# Editing a nanobody against a Flavobacteriales DUF3630 protein

The target was a DUF3630 family protein from Flavobacteriales. Its site was a largely acidic surface formed by two helical stretches and the adjoining loops.

Target sequence: MEINEQELTFNIPHDMHEEDWRDLIETFKILPNWKGIEPDGSNYWFGKEDDNIYIKAHITYSGLVIEGNMPDPIWARWILEFIEKATESLGFEVESIYHK

Starting nanobody: EVQLVESGGGLVQPGGSLRLSCAASGVTSGPSIMGWFRQAPGKGREFVATHKQSSEGSRTNYADSVKGRFTISRDNAGNSVYLQMNSLRAEDTAVYYCLFRQRIEEPDSVLVFYWGQGTQVTVSS

Structure prediction before any mutation:
Amino acid sequence: MEINEQELTFNIPHDMHEEDWRDLIETFKILPNWKGIEPDGSNYWFGKEDDNIYIKAHITYSGLVIEGNMPDPIWARWILEFIEKATESLGFEVESIYHK
Amino acid sequence: EVQLVESGGGLVQPGGSLRLSCAASGVTSGPSIMGWFRQAPGKGREFVATHKQSSEGSRTNYADSVKGRFTISRDNAGNSVYLQMNSLRAEDTAVYYCLFRQRIEEPDSVLVFYWGQGTQVTVSS
Repeated sequence: MEINEQELTFNIPHDMHEEDWRDLIETFKILPNWKGIEPDGSNYWFGKEDDNIYIKAHITYSGLVIEGNMPDPIWARWILEFIEKATESLGFEVESIYHK
Repeated sequence: EVQLVESGGGLVQPGGSLRLSCAASGVTSGPSIMGWFRQAPGKGREFVATHKQSSEGSRTNYADSVKGRFTISRDNAGNSVYLQMNSLRAEDTAVYYCLFRQRIEEPDSVLVFYWGQGTQVTVSS
């Protein structure tokens, strides 16, 4: 299965209240293959940045960026689950705002 | 244990109105979200509206497709949520599910999700 570079940005603001951040972090932990949080605040799934396959999430001024190296079908399913769970957890419609 | 009961669905003509209700039992006090999601045949469940109660007050959020037509409200006790649906369209036809989401703090913080059984809304001439 071909592994591709992946990147999406979501409408999750960098300045959410602390309670919303807690809700988002709990959402990250329940998504498939969560691997933990690095000291810089980045969350990982499947692996870490040095691994062949991984997903990484980090916050920017423009929104939450989710990126990684993943086969397209696995990435697509994981992203749909992220959107669903984040929307339910945060209580607003989570959607991508950039396309690569 | 929290249990949710939805009511108020039915058959209505385009342009009509319906009011959905969701009553929660077994709830505890604290920050929570109540809201509505819907699912049309052959489609995934989609966000409609939420009412969040927290120590910082309350806020509502709506899907773009329902803004200006639907209004979510919640009773003072926070145990029931309502969705007033006006100017209904065929595209609003779906099963509407009530969500109650709560955070449990011990031993580790976790989110707990409760869903109702759903109530059918059909908008047809």

With each chain numbered sequentially, the site ran along target His17 to Ile30 and Glu84 to Glu93. The binder approached it mainly through CDR2, CDR3 and aromatic framework residues. All structures and changes in binding described here were predicted, not measured. Each design was made from and compared with the reference, the best design up to that point, initially the starting nanobody.

## 1. Arg101→Leu, Leu111→Met

With Arg101→Leu and Leu111→Met in CDR3, computed binding went down sharply. Arg101 had formed a salt bridge with target Asp23 and a hydrogen bond to the target's Ser89 backbone, while Leu111 lay against target Asp23 and Glu26. No reliable pose emerged, and neither edit could be blamed alone.

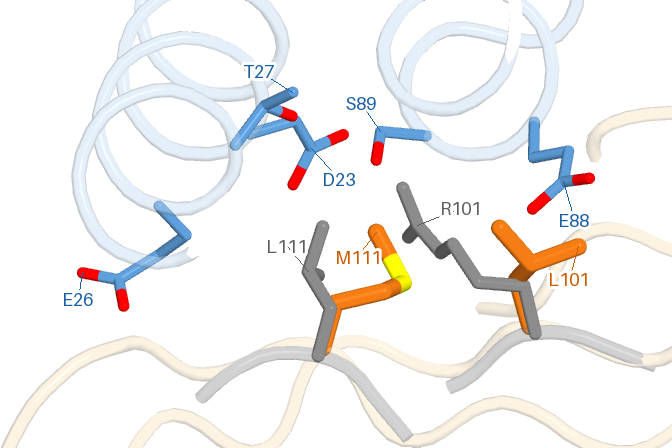
Arg101→Leu and Leu111→Met overlaid on the reference pose, with old side chains gray, new ones orange, and target residues including Asp23, Glu26 and Ser89 blue. These views use one predicted model apiece and draw its polar contacts as dashes; a bond that most other predictions lack is treated as absent in the text.

## 2. Arg103→Glu, Leu111→Tyr

The CDR3 edits Arg103→Glu and Leu111→Tyr were predicted to be severely damaging. The binder could not be placed with confidence. Although close to target Arg22, Arg103 had paired with target Asp23, which glutamate would probably repel. Tyrosine may also have crowded the helix.

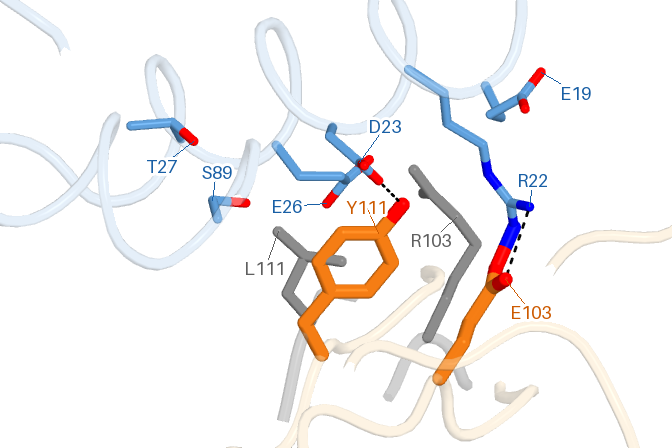
Arg103→Glu and Leu111→Tyr near target Arg22, Asp23 and Glu26.

## 3. Pro31→Gly, Arg59→Ser

Pro31→Gly in CDR1 and Arg59→Ser in CDR2 were predicted to be tolerated, scoring about level with the reference, which was retained. Packing against target Glu19 and a salt bridge to target Asp20 both disappeared, suggesting that neither was essential here.

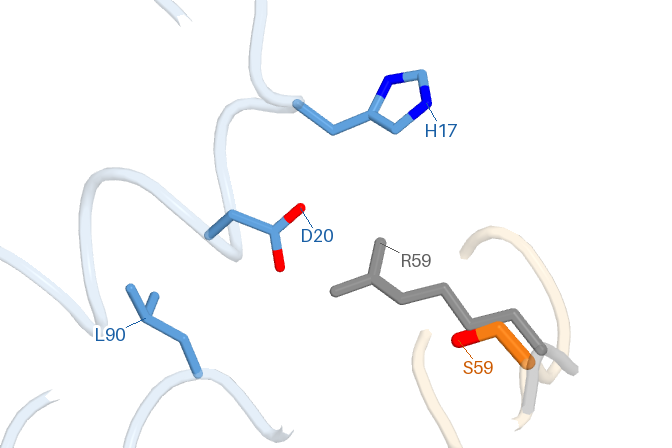
Arg59→Ser beside target His17, Asp20 and Leu90.

## 4. Ser32→Asn, Ser54→Gln, Ser55→Thr

Computed binding went up with Ser32→Asn in CDR1 and Ser54→Gln and Ser55→Thr in CDR2, and this design became the reference. The serines had made little or no contact. The longer Gln54 packed against target Glu19 and hydrogen-bonded to target Asp20, while Thr55 bonded to that glutamate through backbone and side chain. These gains plausibly outweighed binder Glu56 losing target His17. Asn32 made no lasting contact.

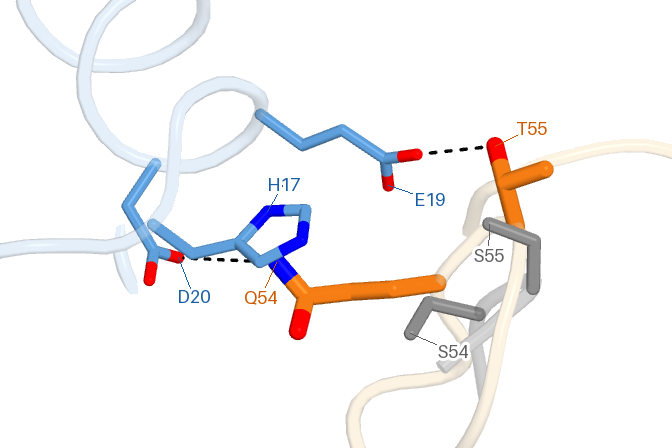
Ser54→Gln and Ser55→Thr with target His17, Glu19 and Asp20.

## 5. Ile33→Phe, Lys52→Met, Phe113→Asn

The design carrying Ile33→Phe, Lys52→Met and Phe113→Asn, one in each CDR, scored far below the reference. Its pose was uncertain. Lys52 had bridged target Asp20 and Asp23 and hydrogen-bonded to the target's Leu90 backbone, roles that uncharged methionine could not fill. Removing the Phe113 ring from target Glu88 and Ser89, or enlarging Ile33, may have added to the cost.

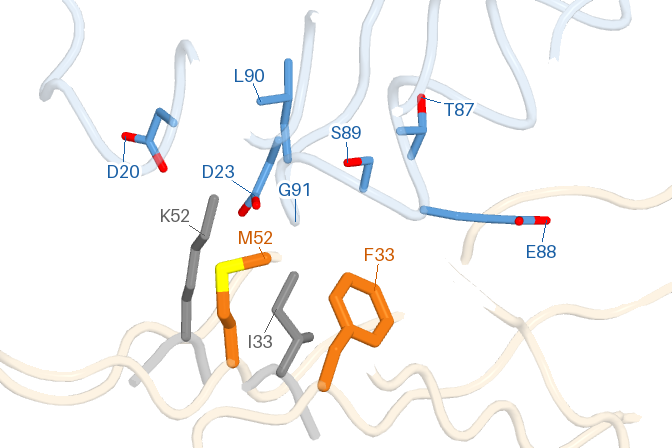
Lys52→Met and Ile33→Phe facing target Asp20, Asp23 and Thr87 to Gly91.

## 6. Lys52→His, Leu99→Arg, Glu105→Gln

Lys52→His, Leu99→Arg and Glu105→Gln were computed to be highly unfavorable. No dependable complex was obtained. Histidine, shorter and mostly neutral, probably replaced lysine poorly between the target aspartates. In CDR3, the edits also put a bulky charge at position 99 and removed the acid paired with target Arg22.

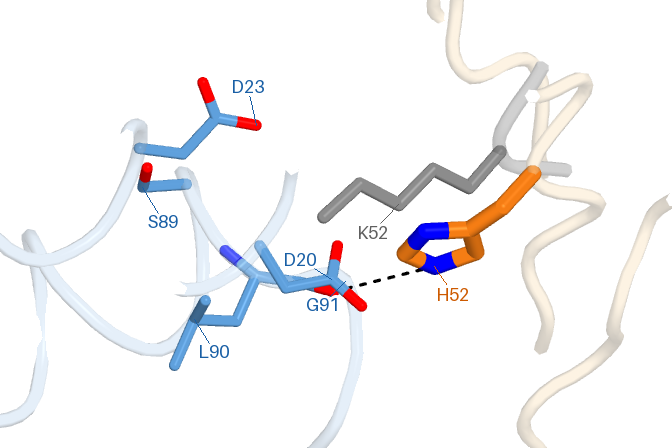
Lys52→His near target Asp20, Asp23 and Leu90.

## 7. Thr55→Pro, Leu99→Asp, Val110→Gly

Thr55→Pro, Leu99→Asp and Val110→Gly sent computed binding steeply down. With the pose unresolved, the causes could only be inferred. Proline lacked the backbone NH and hydroxyl that threonine could offer target Glu19, aspartate risked repelling target Glu88, and glycine may have loosened CDR3.

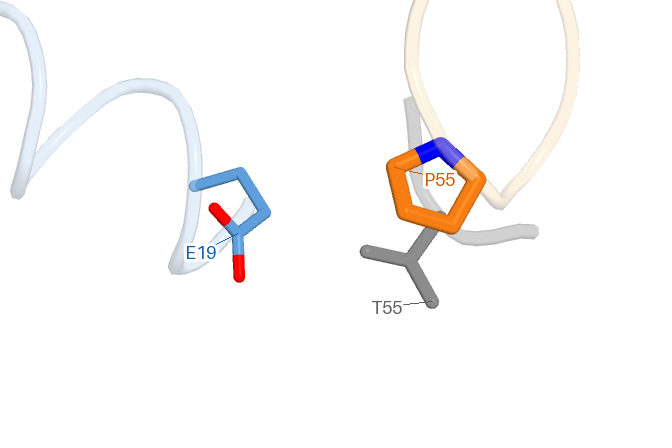
Thr55→Pro beside target Glu19.

## 8. Glu56→Asp, Arg101→Ser

Glu56→Asp in CDR2 and Arg101→Ser in CDR3 were predicted to be advantageous and were carried forward. Asp56 restored a hydrogen bond to target His17. Ser101 gave up the salt bridge to target Asp23 but bonded to the target's Glu88 backbone, and binder Ile33 settled against target Ser89 and Leu90. The smaller residue at 101 may have allowed a closer fit.

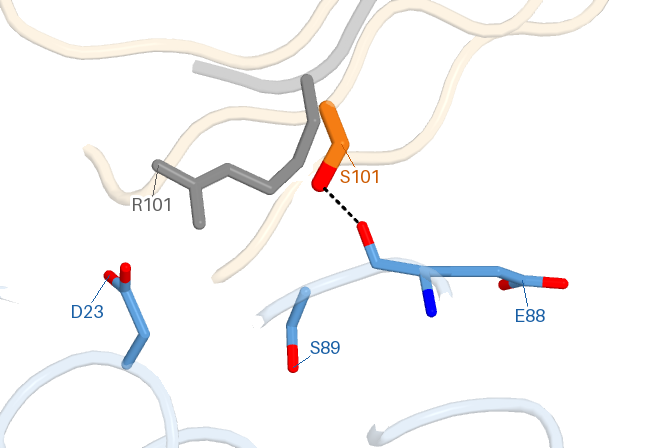
Arg101→Ser with target Asp23, Glu88 and Ser89.

## 9. Ile33→Phe, Arg59→Ser, Phe113→Val

Combining Ile33→Phe, Arg59→Ser and Phe113→Val was computed to be strongly unfavorable. No clear pose was found. Because Arg59→Ser had been tolerated earlier, suspicion fell on the others. Phenylalanine may have been too large against target Ser89 and Leu90, and valine too small to span target Ile30, Lys85, Glu88 and Ser89.

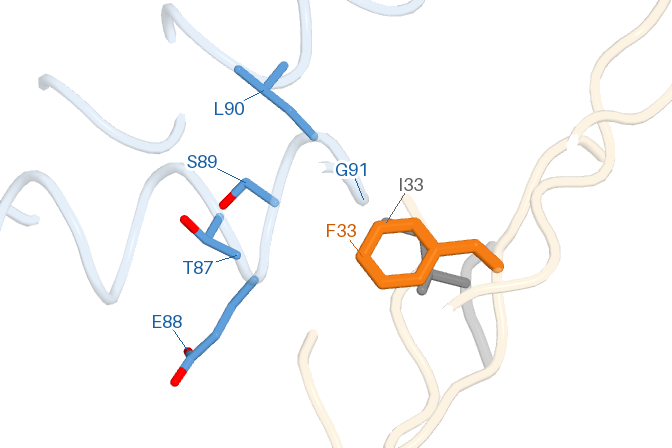
Ile33→Phe alongside target Thr87 to Gly91.

## 10. Thr55→Gln, Leu99→Ala, Leu111→Ser

After Thr55→Gln, Leu99→Ala and Leu111→Ser, the design scored far below the reference. It had no trustworthy pose. Leu99 had covered target Glu88, and Leu111 target Glu26, Thr27 and Ser89, so shrinking both probably removed useful nonpolar surface. Glutamine may also have disturbed the bonds to target Glu19.

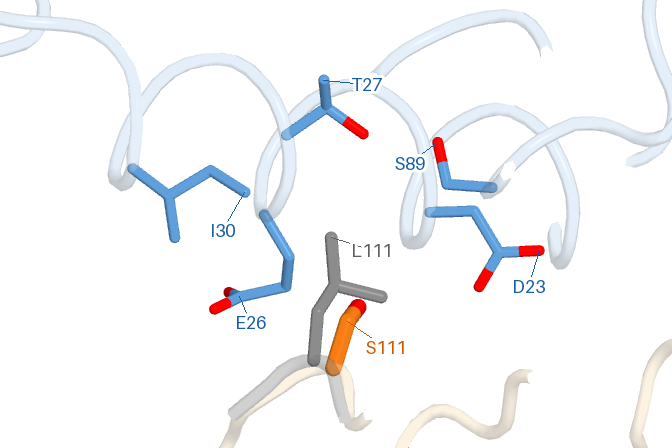
Leu111→Ser overlaid on the reference pose near target Glu26, Thr27 and Ser89.

## 11. Leu99→Asn, Glu105→Asp

Computed binding went down with Leu99→Asn and Glu105→Asp in CDR3. Polar Asn99 only grazed target Glu88, and the binder's framework Phe37 also lost its packing there. That glutamate's carbon stem seemed to suit nonpolar neighbors. Asp105 lost an already marginal contact with target Arg22.

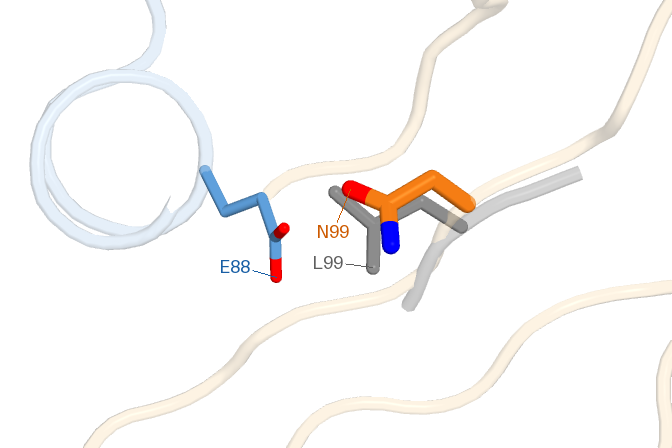
Leu99→Asn beside target Glu88.

## 12. Gln53→Ile, Ile104→Leu, Val110→Tyr

With Gln53→Ile in CDR2 and Ile104→Leu and Val110→Tyr in CDR3, the design scored above the reference and replaced it. Positions 53 and 104 made no persistent contact before or after, and Tyr110, like valine, merely brushed target Glu26. Their contacts did not explain the gain, although binder Thr55 and Asp56 added packing against target Glu19 and His17, respectively.

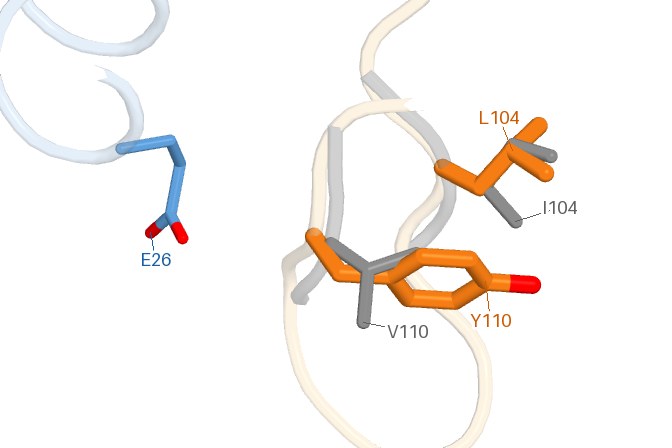
Val110→Tyr and Ile104→Leu shown with target Glu26.

## 13. Thr55→Asn, Leu99→Ile, Tyr110→Ser

Thr55→Asn, Leu99→Ile and Tyr110→Ser were predicted to be very damaging. Asn55 lost the hydrogen bonds to target Glu19, Ile99 left target Glu88, and Ser110 made no stable contact. Binder Asp56 also came near the like charge of target Glu19, and binder Ile33 lost its packing. Side-chain shape apparently mattered even among chemically similar residues.

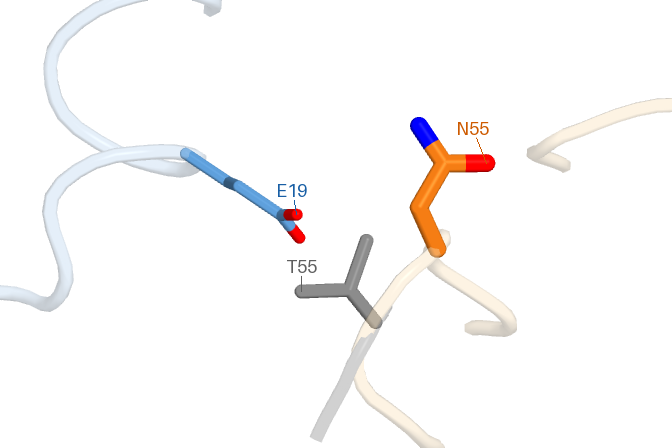
Thr55→Asn next to target Glu19.

## 14. Gln54→Ser, Arg103→Asn, Ser109→Arg

Gln54→Ser, Arg103→Asn and Ser109→Arg drove computed binding far down. Ser54 no longer reached target Asp20, and Asn103 replaced the salt bridge to target Asp23 with a hydrogen bond. Arg109 rested against target Glu26 without forming a salt bridge, so relocating the positive charge within CDR3 seemed to offer little compensation.

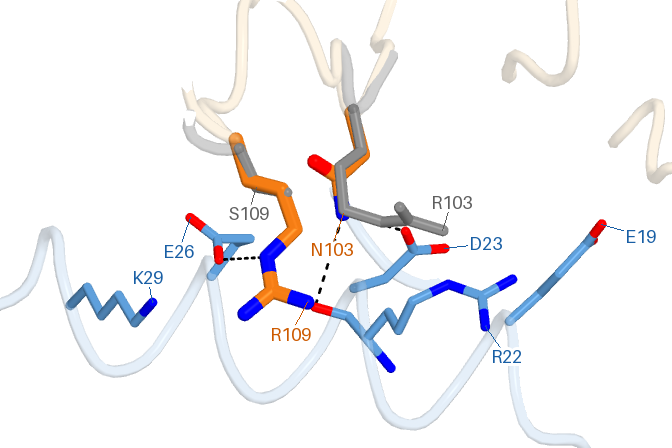
Arg103→Asn and Ser109→Arg along target Arg22, Asp23 and Glu26.

## 15. Ile33→Pro, Asp56→Leu, Leu111→Phe

Together, Ile33→Pro, Asp56→Leu and Leu111→Phe were computed to be highly unfavorable. The binder's placement was unreliable. Leucine could not reproduce aspartate's hydrogen bond to target His17, while proline and phenylalanine may have upset the packing around target Ser89.

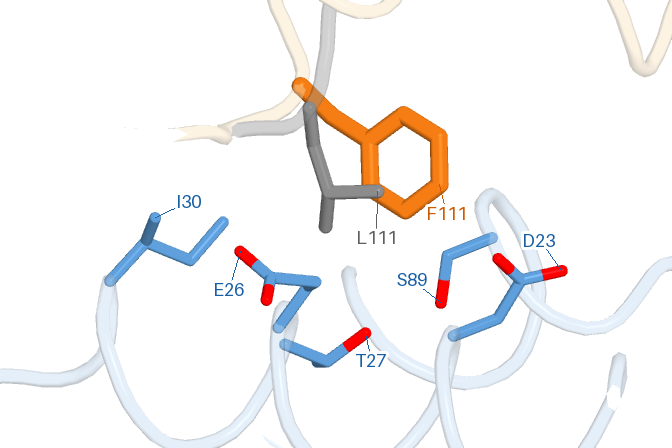
Leu111→Phe near target Glu26, Thr27, Ile30 and Ser89.

## 16. Lys52→Arg, Gln54→Ser, Ser101→Thr

The design with Lys52→Arg, Gln54→Ser and Ser101→Thr scored below the reference. Arg52 kept the salt bridges but lost packing against target Leu90, and Ser54 hydrogen-bonded to target Glu19 instead of Asp20. Thr101 gained contact with target Ser89 as binder Ile33 lost it, hinting that added bulk shifted the fit.

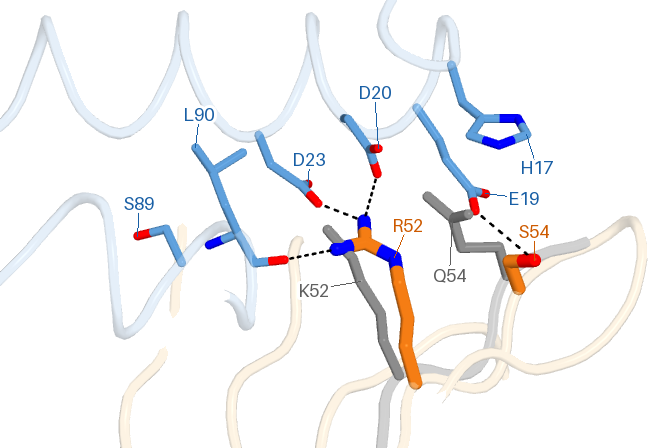
Lys52→Arg and Gln54→Ser with target Glu19, Asp20, Asp23 and Leu90.

## The final design and the target's preferences

Design 12 was best overall, with predicted binding far above the start and a confidently modelled interface. It carried Ser32→Asn, Gln53→Ile, Ser54→Gln, Ser55→Thr, Glu56→Asp, Arg101→Ser, Ile104→Leu and Val110→Tyr.

Final nanobody: EVQLVESGGGLVQPGGSLRLSCAASGVTSGPNIMGWFRQAPGKGREFVATHKIQTDGSRTNYADSVKGRFTISRDNAGNSVYLQMNSLRAEDTAVYYCLFSQRLEEPDSYLVFYWGQGTQVTVSS

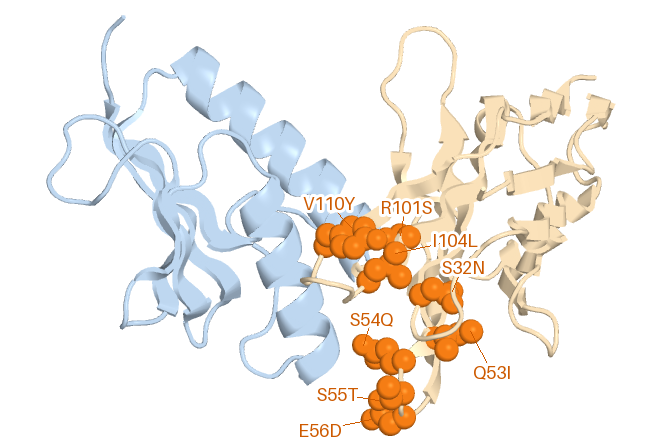
The final complex, with the target pale blue, the binder pale orange and side chains that differ from the start as orange spheres.

Because edits always came in groups, preferences at single positions remained inferences. Toward target Asp20 and Asp23, the predictions favored positive side chains, as in binder Lys52 and Arg103. Toward target His17, Glu19 and Asp20, they favored the hydrogen-bonding CDR2 run of Gln54, Thr55 and Asp56. Across target Glu26 to Ile30 and Thr87 to Glu93, they favored nonpolar packing from binder Ile33, Leu99, Leu111 and Phe113, with a small polar residue at 101. The framework aromatics Phe37, Phe47 and Trp115 shared that face but were never varied.

The predictions disfavored designs that removed the charge at binder position 52 or 103, shortened Gln54, replaced Thr55, or reshaped the packing residues at 33, 99, 111 and 113. Acidic as it was, this site appeared to reward close fit as well as complementary charge.